Nanobody mutations against a nucleotidyltransferase domain-containing protein

Target sequence: MDKHLSKTDCFSGYPKEISDIVSKLKEFYKPEMVILFGSWARGDYSEGSDVDFLIVKRTKRRPLWRRVDVRRIVGTDIPMDVVVYTPREFEELQKSGSAFLKDVLKEGKILYEKG

Starting nanobody, numbered sequentially like the target: QVQLVESGGGLVQAGDSLRLSCAASGRTSSTKSMAWFRQAPGKEREFVAAIWLKLSITYYADSVRGRFTISKDNAKNTVNLRMNSLKSEDTAIYYCAASTGYDLGLLPLEGYYAYWGQGTQVTVSS

Computed backbone of the complex, before any changes:
Amino acid sequence: MDKHLSKTDCFSGYPKEISDIVSKLKEFYKPEMVILFGSWARGDYSEGSDVDFLIVKRTKRRPLWRRVDVRRIVGTDIPMDVVVYTPREFEELQKSGSAFLKDVLKEGKILYEKG
Amino acid sequence: QVQLVESGGGLVQAGDSLRLSCAASGRTSSTKSMAWFRQAPGKEREFVAAIWLKLSITYYADSVRGRFTISKDNAKNTVNLRMNSLKSEDTAIYYCAASTGYDLGLLPLEGYYAYWGQGTQVTVSS
């Protein structure tokens, strides 16, 4: 029998841990878009599965430092993978047929979209 | 509360191109994605293409990939489907649909869309 995760305040139907991450990103990182993908987006995650985010953010930071910036802002102990593209990089990868981006966009759920 | 009106259908020859347009009106600010579906005589309605309006993220059925292009025109609140290299198999009623949902994985699914147009006929003769 799978272990039950405690969920007291689901935001948009997600566990509180995910909604807290998204809230911090919205307030302090101010991205264009946050996409959940991977096992959490498919609903087939298990205990200890990484929470996978693709973030679209206007930034001059080199790719390596973008992950550091996000992890510092979010400050969570939960397993989390993050990829950050600029809008231009996102468009270029989509046009070039990136296999990774195709997989993300096939299953992704938009958790935040700048209005 | 969103109204969709398709236009641009007609009779064309195989190999020709055609451009469909879908005009959205009403409370369109909550609409996050739009799509084209089609239904040939005696067949189930099937997914053709979708666009997530923010960032213009596009999706295509395998049968039309490389031949059809979905795009948006922000100035006119419309979504277009440019159909190149048309085949007799593309003959169908084409429907525009719109959704307020946030799940990219559901974009190919008919049930994801709350708003539908009346459809426009495309006939491709050999």

All structures and binding outcomes here are predictions, with no measurements behind them.

1. The first mutant had phenylalanine in place of Tyr59, a CDR2 residue that lay against the target's Leu105. Predicted binding was weaker, and the starting design remained the current lead. The mutant could not be placed reliably on the target. Only a hydroxyl had been removed, suggesting that it contributed something beyond the ring's packing.

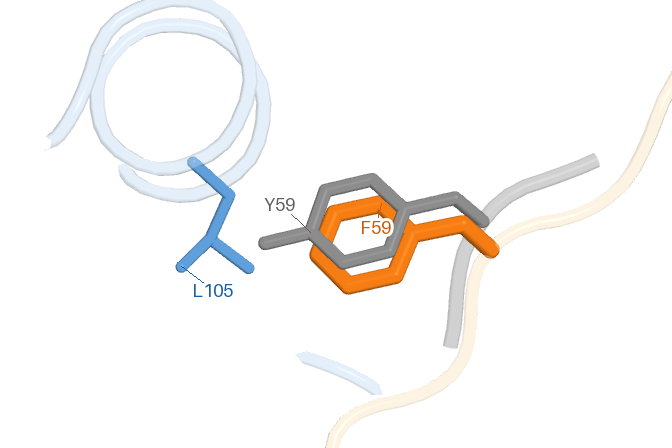
Phenylalanine in place of Tyr59 beside target Leu105, with the old side chain gray, the new one orange and target residues blue. Only one of the repeated predictions is pictured each time, with dashes for its possible hydrogen bonds; the text follows the consensus of the predictions, so the two can differ.

2. Arginine went in place of Asp103 in CDR3, which packed against the target's Lys109 and formed a salt bridge with it. Computed binding went down sharply. No dependable binding mode emerged, probably because an attractive charge pair had become a repulsive one.

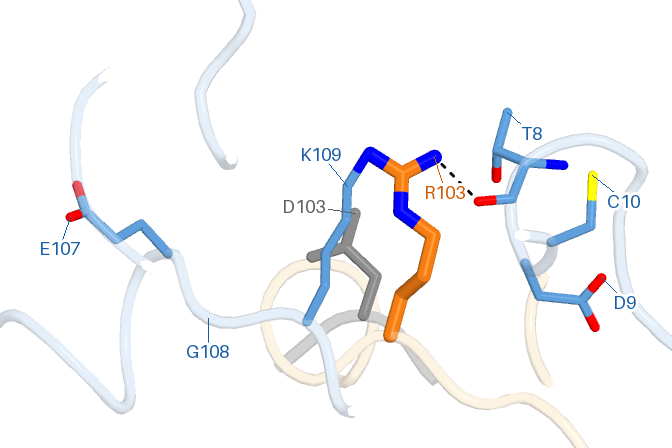
Arginine in place of Asp103, with target Thr8 to Cys10 and Glu107 to Lys109.

3. This mutant carried tyrosine in place of Lys54 in CDR2. The lysine touched target Met33 and Glu113 and hydrogen-bonded to the backbone of Lys114. Predicted binding improved, making this the current lead. Tyr54 hydrogen-bonded to target Glu32 and lay across Glu32, Met33, Glu113, Lys114 and Gly115. A broad ring with a polar tip seemed to suit this mixed surface, outweighing the lost backbone bond and a lost contact between the binder's Leu104 and target Ile35.

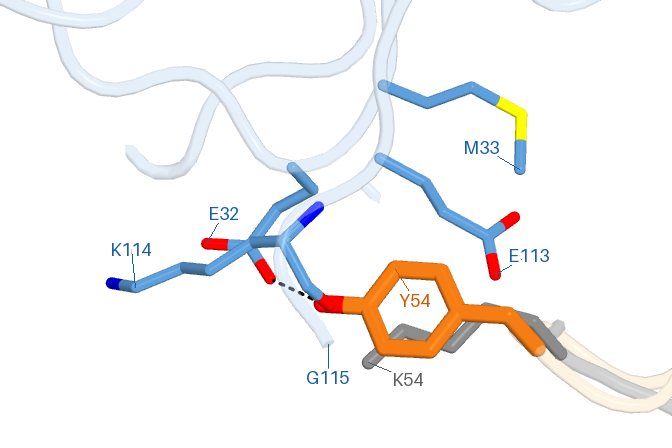
Tyrosine in place of Lys54, with target Glu32, Met33, Glu113, Lys114 and Gly115.

4. Three mutations came together: arginine in place of Lys32 in CDR1, lysine in place of Tyr54, and aspartate in place of Leu109 in CDR3. Lys32 formed a salt bridge with target Glu113, Tyr54 covered the patch around target Glu32, and Leu109 had no persistent target contact. The set was computed to be highly unfavorable. Arg32 kept the bridge and Asp109 stayed clear of the target, while Lys54 touched only Glu113 and the Lys114 backbone. New contacts from the binder's Trp52, Thr58 and Leu104 did not compensate. Giving up the tyrosine probably accounted for part of the loss, but the other mutations may have added to it.

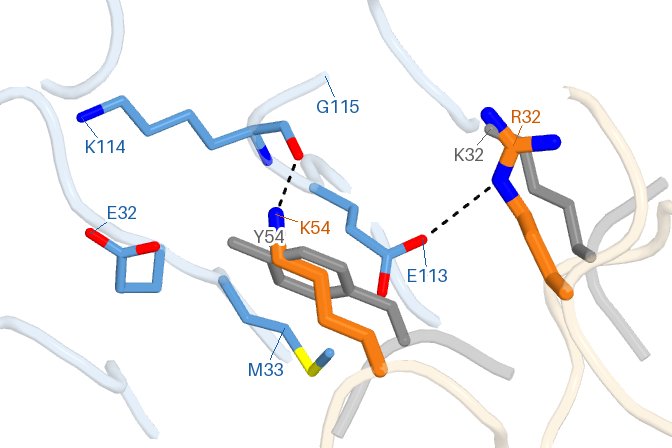
Lysine in place of Tyr54 and arginine in place of Lys32, with target Glu32, Met33 and Glu113 to Gly115.

5. Leucine was tried in place of Ile57, a CDR2 residue resting on the target's helical Phe90 and Leu105. The mutation was predicted to impair binding. Leu57 kept both partners and also reached target Gln94, and the binder's Leu104 regained target Ile35. These contacts did not explain the decline; isoleucine's branching near the backbone may have suited the site better.

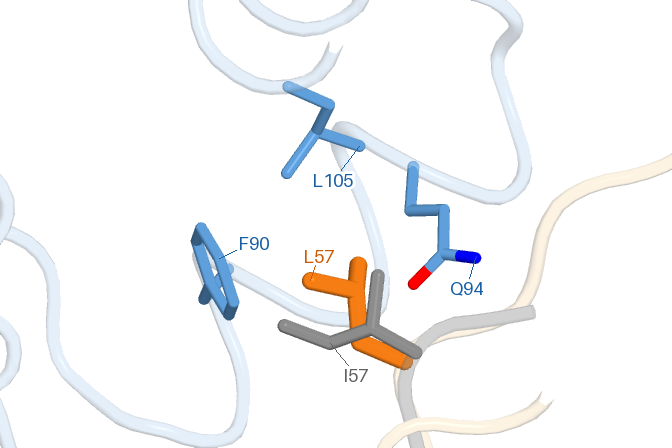
Leucine in place of Ile57, with target Phe90, Gln94 and Leu105.

6. Alanine was put in place of Asp103, the salt-bridge partner of target Lys109. Predicted binding was greatly reduced, and the modelled complex was unreliable. Alanine brings neither bulk nor opposing charge, so simply losing the aspartate appeared to be costly.

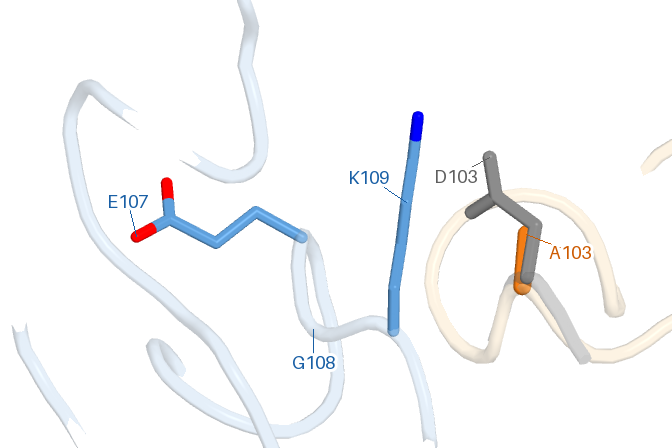
Alanine in place of Asp103, with target Glu107, Gly108 and Lys109.

7. This mutant combined valine in place of Ile57, threonine in place of Tyr102 and glycine in place of Asp103. Ile57 touched target Phe90 and Leu105, and Asp103 paired with target Lys109. Tyr102, in CDR3, lay against target Cys10 and Ile110 and shared a backbone-to-backbone hydrogen bond with Ile110. Computed binding fell steeply, leaving the nanobody's position uncertain. Losing Asp103 might have sufficed, although the other two side chains had also shrunk.

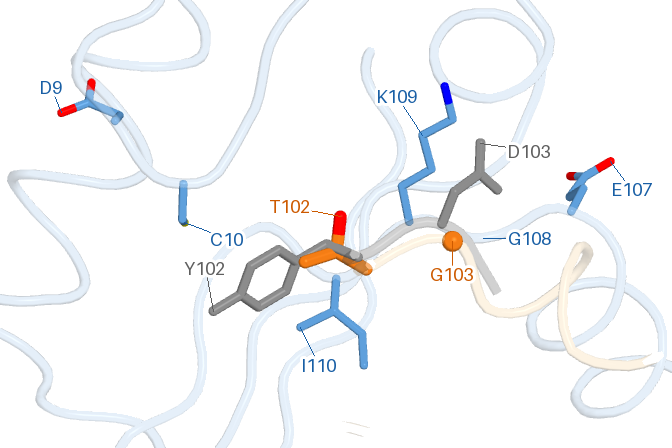
Threonine in place of Tyr102 and glycine in place of Asp103, with target Asp9, Cys10 and Glu107 to Ile110.

8. Aspartate went in place of Tyr102, whose ring covered target Cys10 and Ile110. Predicted binding was weaker. Asp102 retained the backbone bond to Ile110 and hydrogen-bonded to target Tyr14, while the binder's Thr58 gained a backbone hydrogen bond to target Gln94. The ring's packing was gone, however, and the new polar contacts apparently could not replace it.

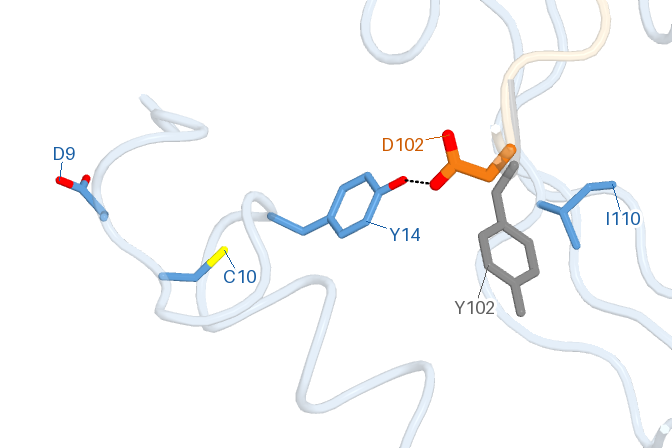
Aspartate in place of Tyr102, with target Asp9, Cys10, Tyr14 and Ile110.

9. The mutations here were phenylalanine in place of Tyr54, valine in place of Leu55 and aspartate in place of Tyr102. Tyr54 hydrogen-bonded to target Glu32, its CDR2 neighbor Leu55 sat against target Met33 and Val56, and Tyr102 touched target Cys10 and Ile110. Together they were predicted to impair binding severely, and no trustworthy complex was obtained. The drop exceeded that with Asp102 alone, suggesting a further cost from the missing hydroxyl at 54, the shorter side chain at 55, or both.

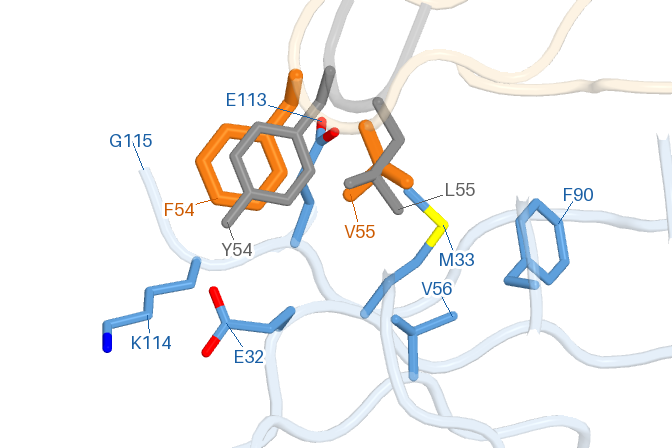
Phenylalanine in place of Tyr54 and valine in place of Leu55, with target Glu32, Met33, Val56, Phe90 and Glu113 to Gly115.

10. This mutant had arginine in place of Lys32, tyrosine in place of Trp52 in CDR2, and phenylalanine in place of Tyr102. On the target, Lys32 paired with Glu113, Trp52 touched Ile110 and Glu113 and hydrogen-bonded to the latter, and Tyr102 lay against Cys10 and Ile110. Computed binding went up, and the mutant became the current lead. All those interactions survived, Tyr52 also reached target Met33, and the binder's Thr58 made a backbone hydrogen bond to target Gln94. Keeping each side chain's character while adjusting its shape may have refined the fit, though no single mutation could be credited.

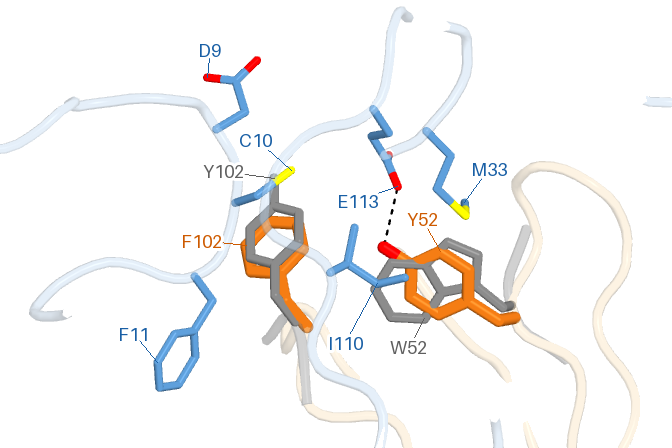
Phenylalanine in place of Tyr102 and tyrosine in place of Trp52, with target Asp9 to Phe11, Met33, Ile110 and Glu113.

11. Leucine in place of Ile57 was tested on the new lead, where the isoleucine touched target Met33, Phe90 and Leu105. Predicted binding was reduced. Leu57 reached the same residues, but the binder's Tyr59 lost its packing against target Leu105. Leucine had now fallen short in two backgrounds, which pointed to shape mattering here as well as hydrophobicity.

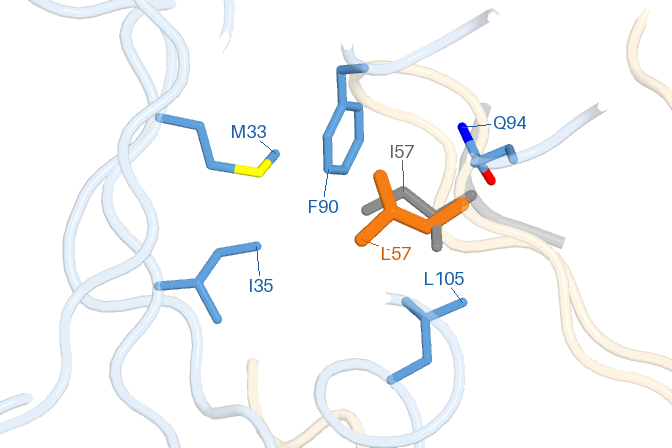
Leucine in place of Ile57, with target Met33, Ile35, Phe90, Gln94 and Leu105.

12. Asparagine in place of Arg32 was combined with tryptophan in place of Tyr52 and valine in place of Phe102. Arg32 and Tyr52 both bonded to target Glu113, Tyr52 also touched target Met33 and Ile110, and Phe102 rested on target Cys10 and Ile110. Predicted binding was far weaker, with no well-defined docking arrangement. Earlier leads had accommodated Trp52, so the lost charge at 32 and the lost ring at 102 were the likelier causes.

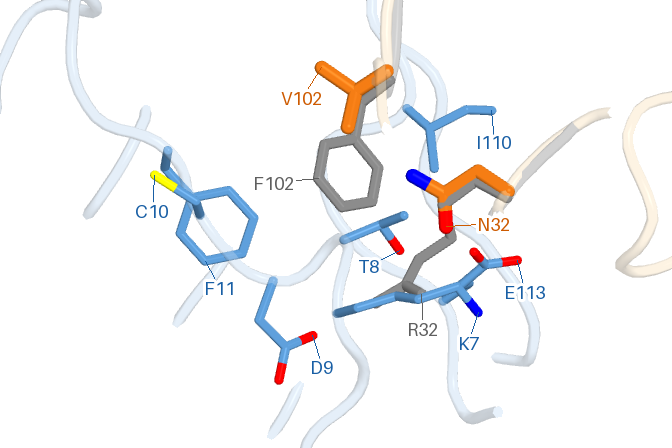
Valine in place of Phe102 and asparagine in place of Arg32, with target Lys7 to Phe11, Ile110 and Glu113.

13. Asparagine went in place of the binder's Gly105, a CDR3 residue that only grazed target Lys106, Glu107 and Gly108. This was computed to be strongly unfavorable. Asn105 packed against target Glu107 and hydrogen-bonded to target Lys109, gains that did not account for the outcome. The loop may have needed glycine's backbone freedom, or the side chain may have competed with Asp103 for the lysine.

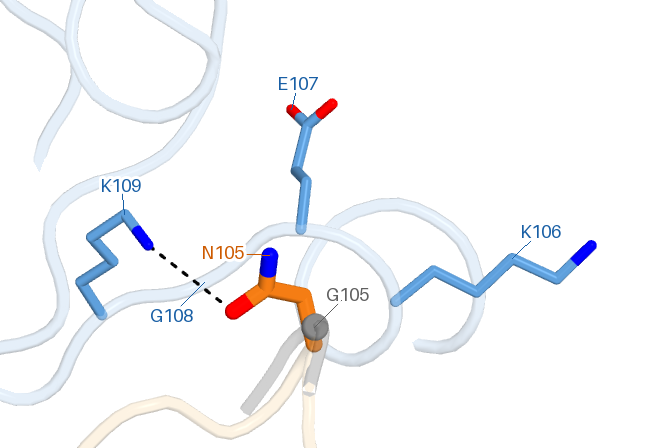
Asparagine in place of Gly105, with target Lys106 to Lys109.

14. CDR3 received glutamate in place of Phe102, lysine in place of Asp103 and methionine in place of Gly105. The old residues had, respectively, packed on target Cys10 and Ile110, paired with target Lys109, and brushed target Lys106 to Gly108. Computed binding went down heavily, and the model offered no credible placement. Each mutation resembled one already predicted to be harmful alone, so any or all could have contributed.

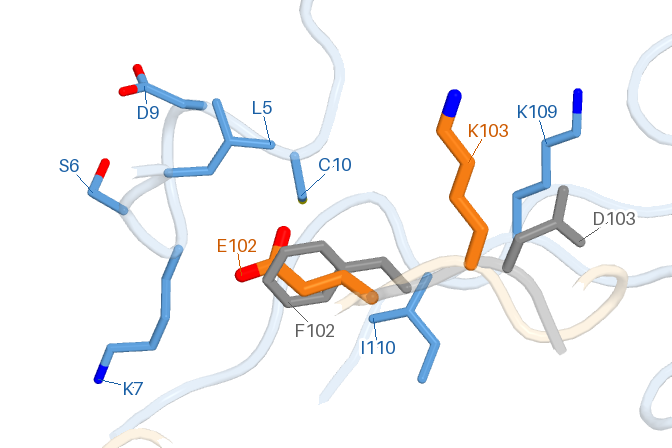
Glutamate in place of Phe102 and lysine in place of Asp103, with target Leu5 to Lys7, Asp9, Cys10, Lys109 and Ile110.

15. Proline was introduced in place of Asp103, which still paired with target Lys109. Predicted binding was much reduced, and how the mutant would sit on the target was unclear. Besides removing the charge, proline may have distorted the stretch where the binder's Phe102 and Leu104 made backbone bonds to target Ile110 and Gly108.

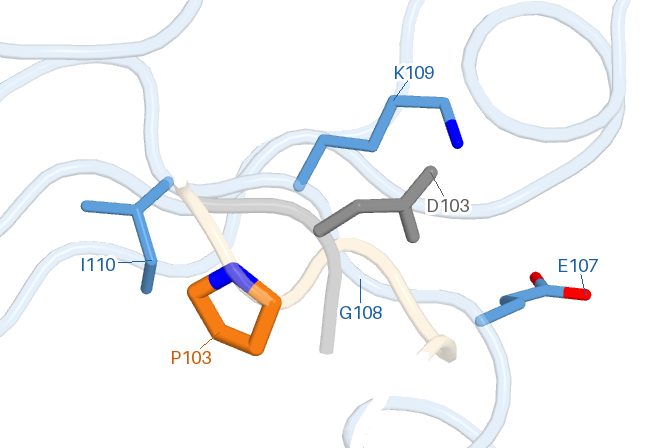
Proline in place of Asp103, overlaid on the earlier design's pose, with target Glu107 to Ile110.

16. This mutant had glutamine in place of Asp103, the residue bridging to target Lys109. Predicted binding was weaker. The complex remained defined, but Gln103 left Lys109 and made only glancing contact with target Gly108. A neutral polar side chain seemed less disruptive than the other replacements, yet was no substitute for the negative charge.

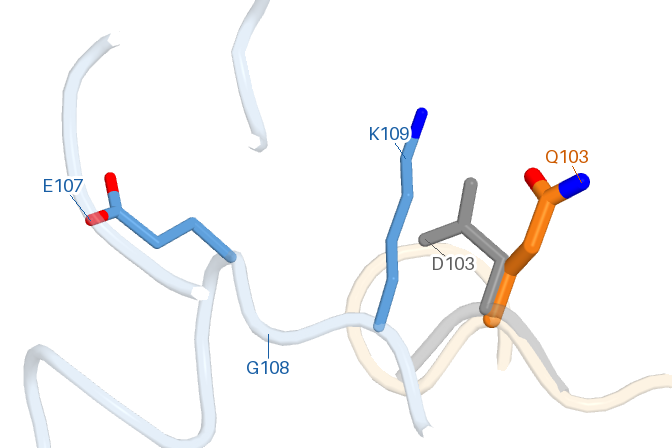
Glutamine in place of Asp103, with target Glu107, Gly108 and Lys109.

17. Arginine was tried in place of the binder's Leu109, a CDR3 residue without lasting target contact. Computed binding went up, and this mutant took over as the current lead. Arg109 made no lasting contact either, so the interface offered no direct explanation. An effect on loop conformation or overall charge was possible.

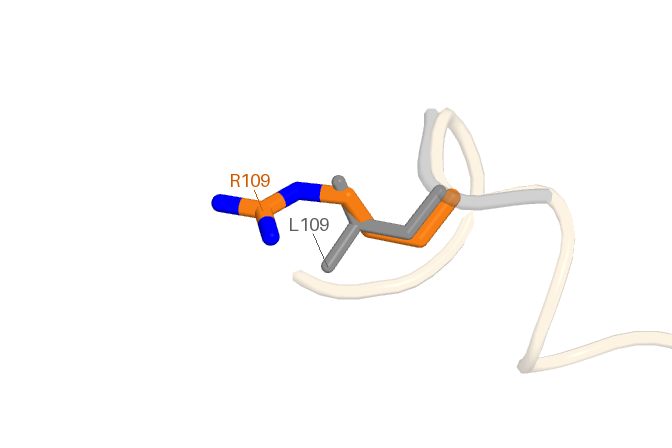
Arginine in place of the binder's Leu109, with no target residue near enough to be drawn.

18. Tyrosine went in place of Phe102, which in this lead packed against target Ile110 and shared a backbone bond with it. Predicted binding was essentially unchanged, and the current lead was kept. Tyr102 preserved both interactions and also touched target Cys10 and Phe11. The hydroxyl appeared to matter little, suggesting that the gain in mutant 10 owed more to Arg32, Tyr52 or both.

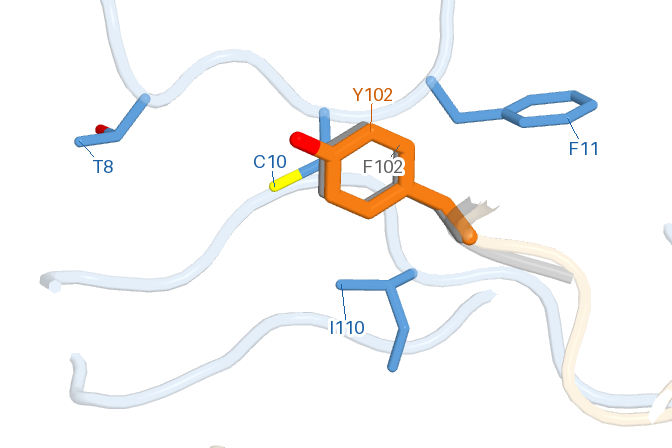
Tyrosine in place of Phe102, with target Thr8, Cys10, Phe11 and Ile110.

Mutant 17 was the best design overall, carrying Arg32, Tyr52, Tyr54, Phe102 and Arg109. Its predicted binding was far stronger than that of the starting nanobody, and its interface was modelled with confidence.

Final sequence: QVQLVESGGGLVQAGDSLRLSCAASGRTSSTRSMAWFRQAPGKEREFVAAIYLYLSITYYADSVRGRFTISKDNAKNTVNLRMNSLKSEDTAIYYCAASTGFDLGLLPREGYYAYWGQGTQVTVSS

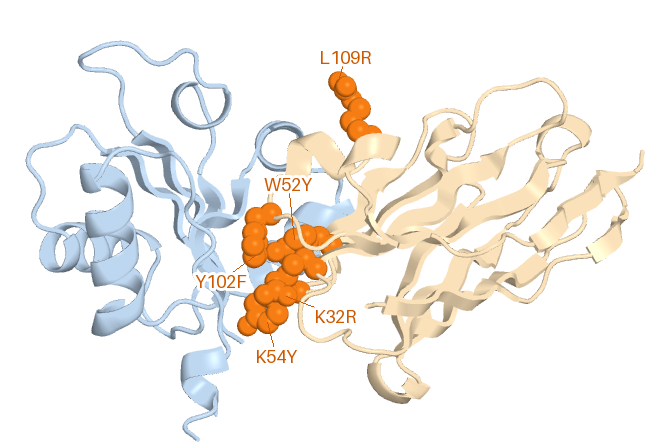
The final complex, with the target pale blue, the binder pale orange and the side chains that differ from the start as orange spheres.

The predictions favored a binder whose CDR3 ran along the target's Gly108 to Ile110, held by backbone hydrogen bonds from positions 102 and 104. They favored phenylalanine or tyrosine at 102 over target Ile110, aspartate at 103 opposite target Lys109, and glycine at 105. The binder's Leu104 packed among target Ile35, Leu105, Gly108 and Ile110, but was never varied.

Around target Glu113, the best design paired a positive side chain at binder position 32 with a hydrogen-bonding aromatic at 52, and tyrosine was favored at 54 for reaching target Glu32. The hydrophobic patch of target Met33, Val56, Phe90 and Leu105 was covered by the binder's Leu55, Ile57 and Tyr59, the last also hydrogen-bonding to the Leu105 backbone. Arginine at binder position 109 was favored for reasons that remained unclear.

The predictions argued against replacing the binder's Asp103, losing the ring at 102 or the hydroxyl at 59, and putting leucine at 57 or asparagine at 105, even where a substitution added contacts.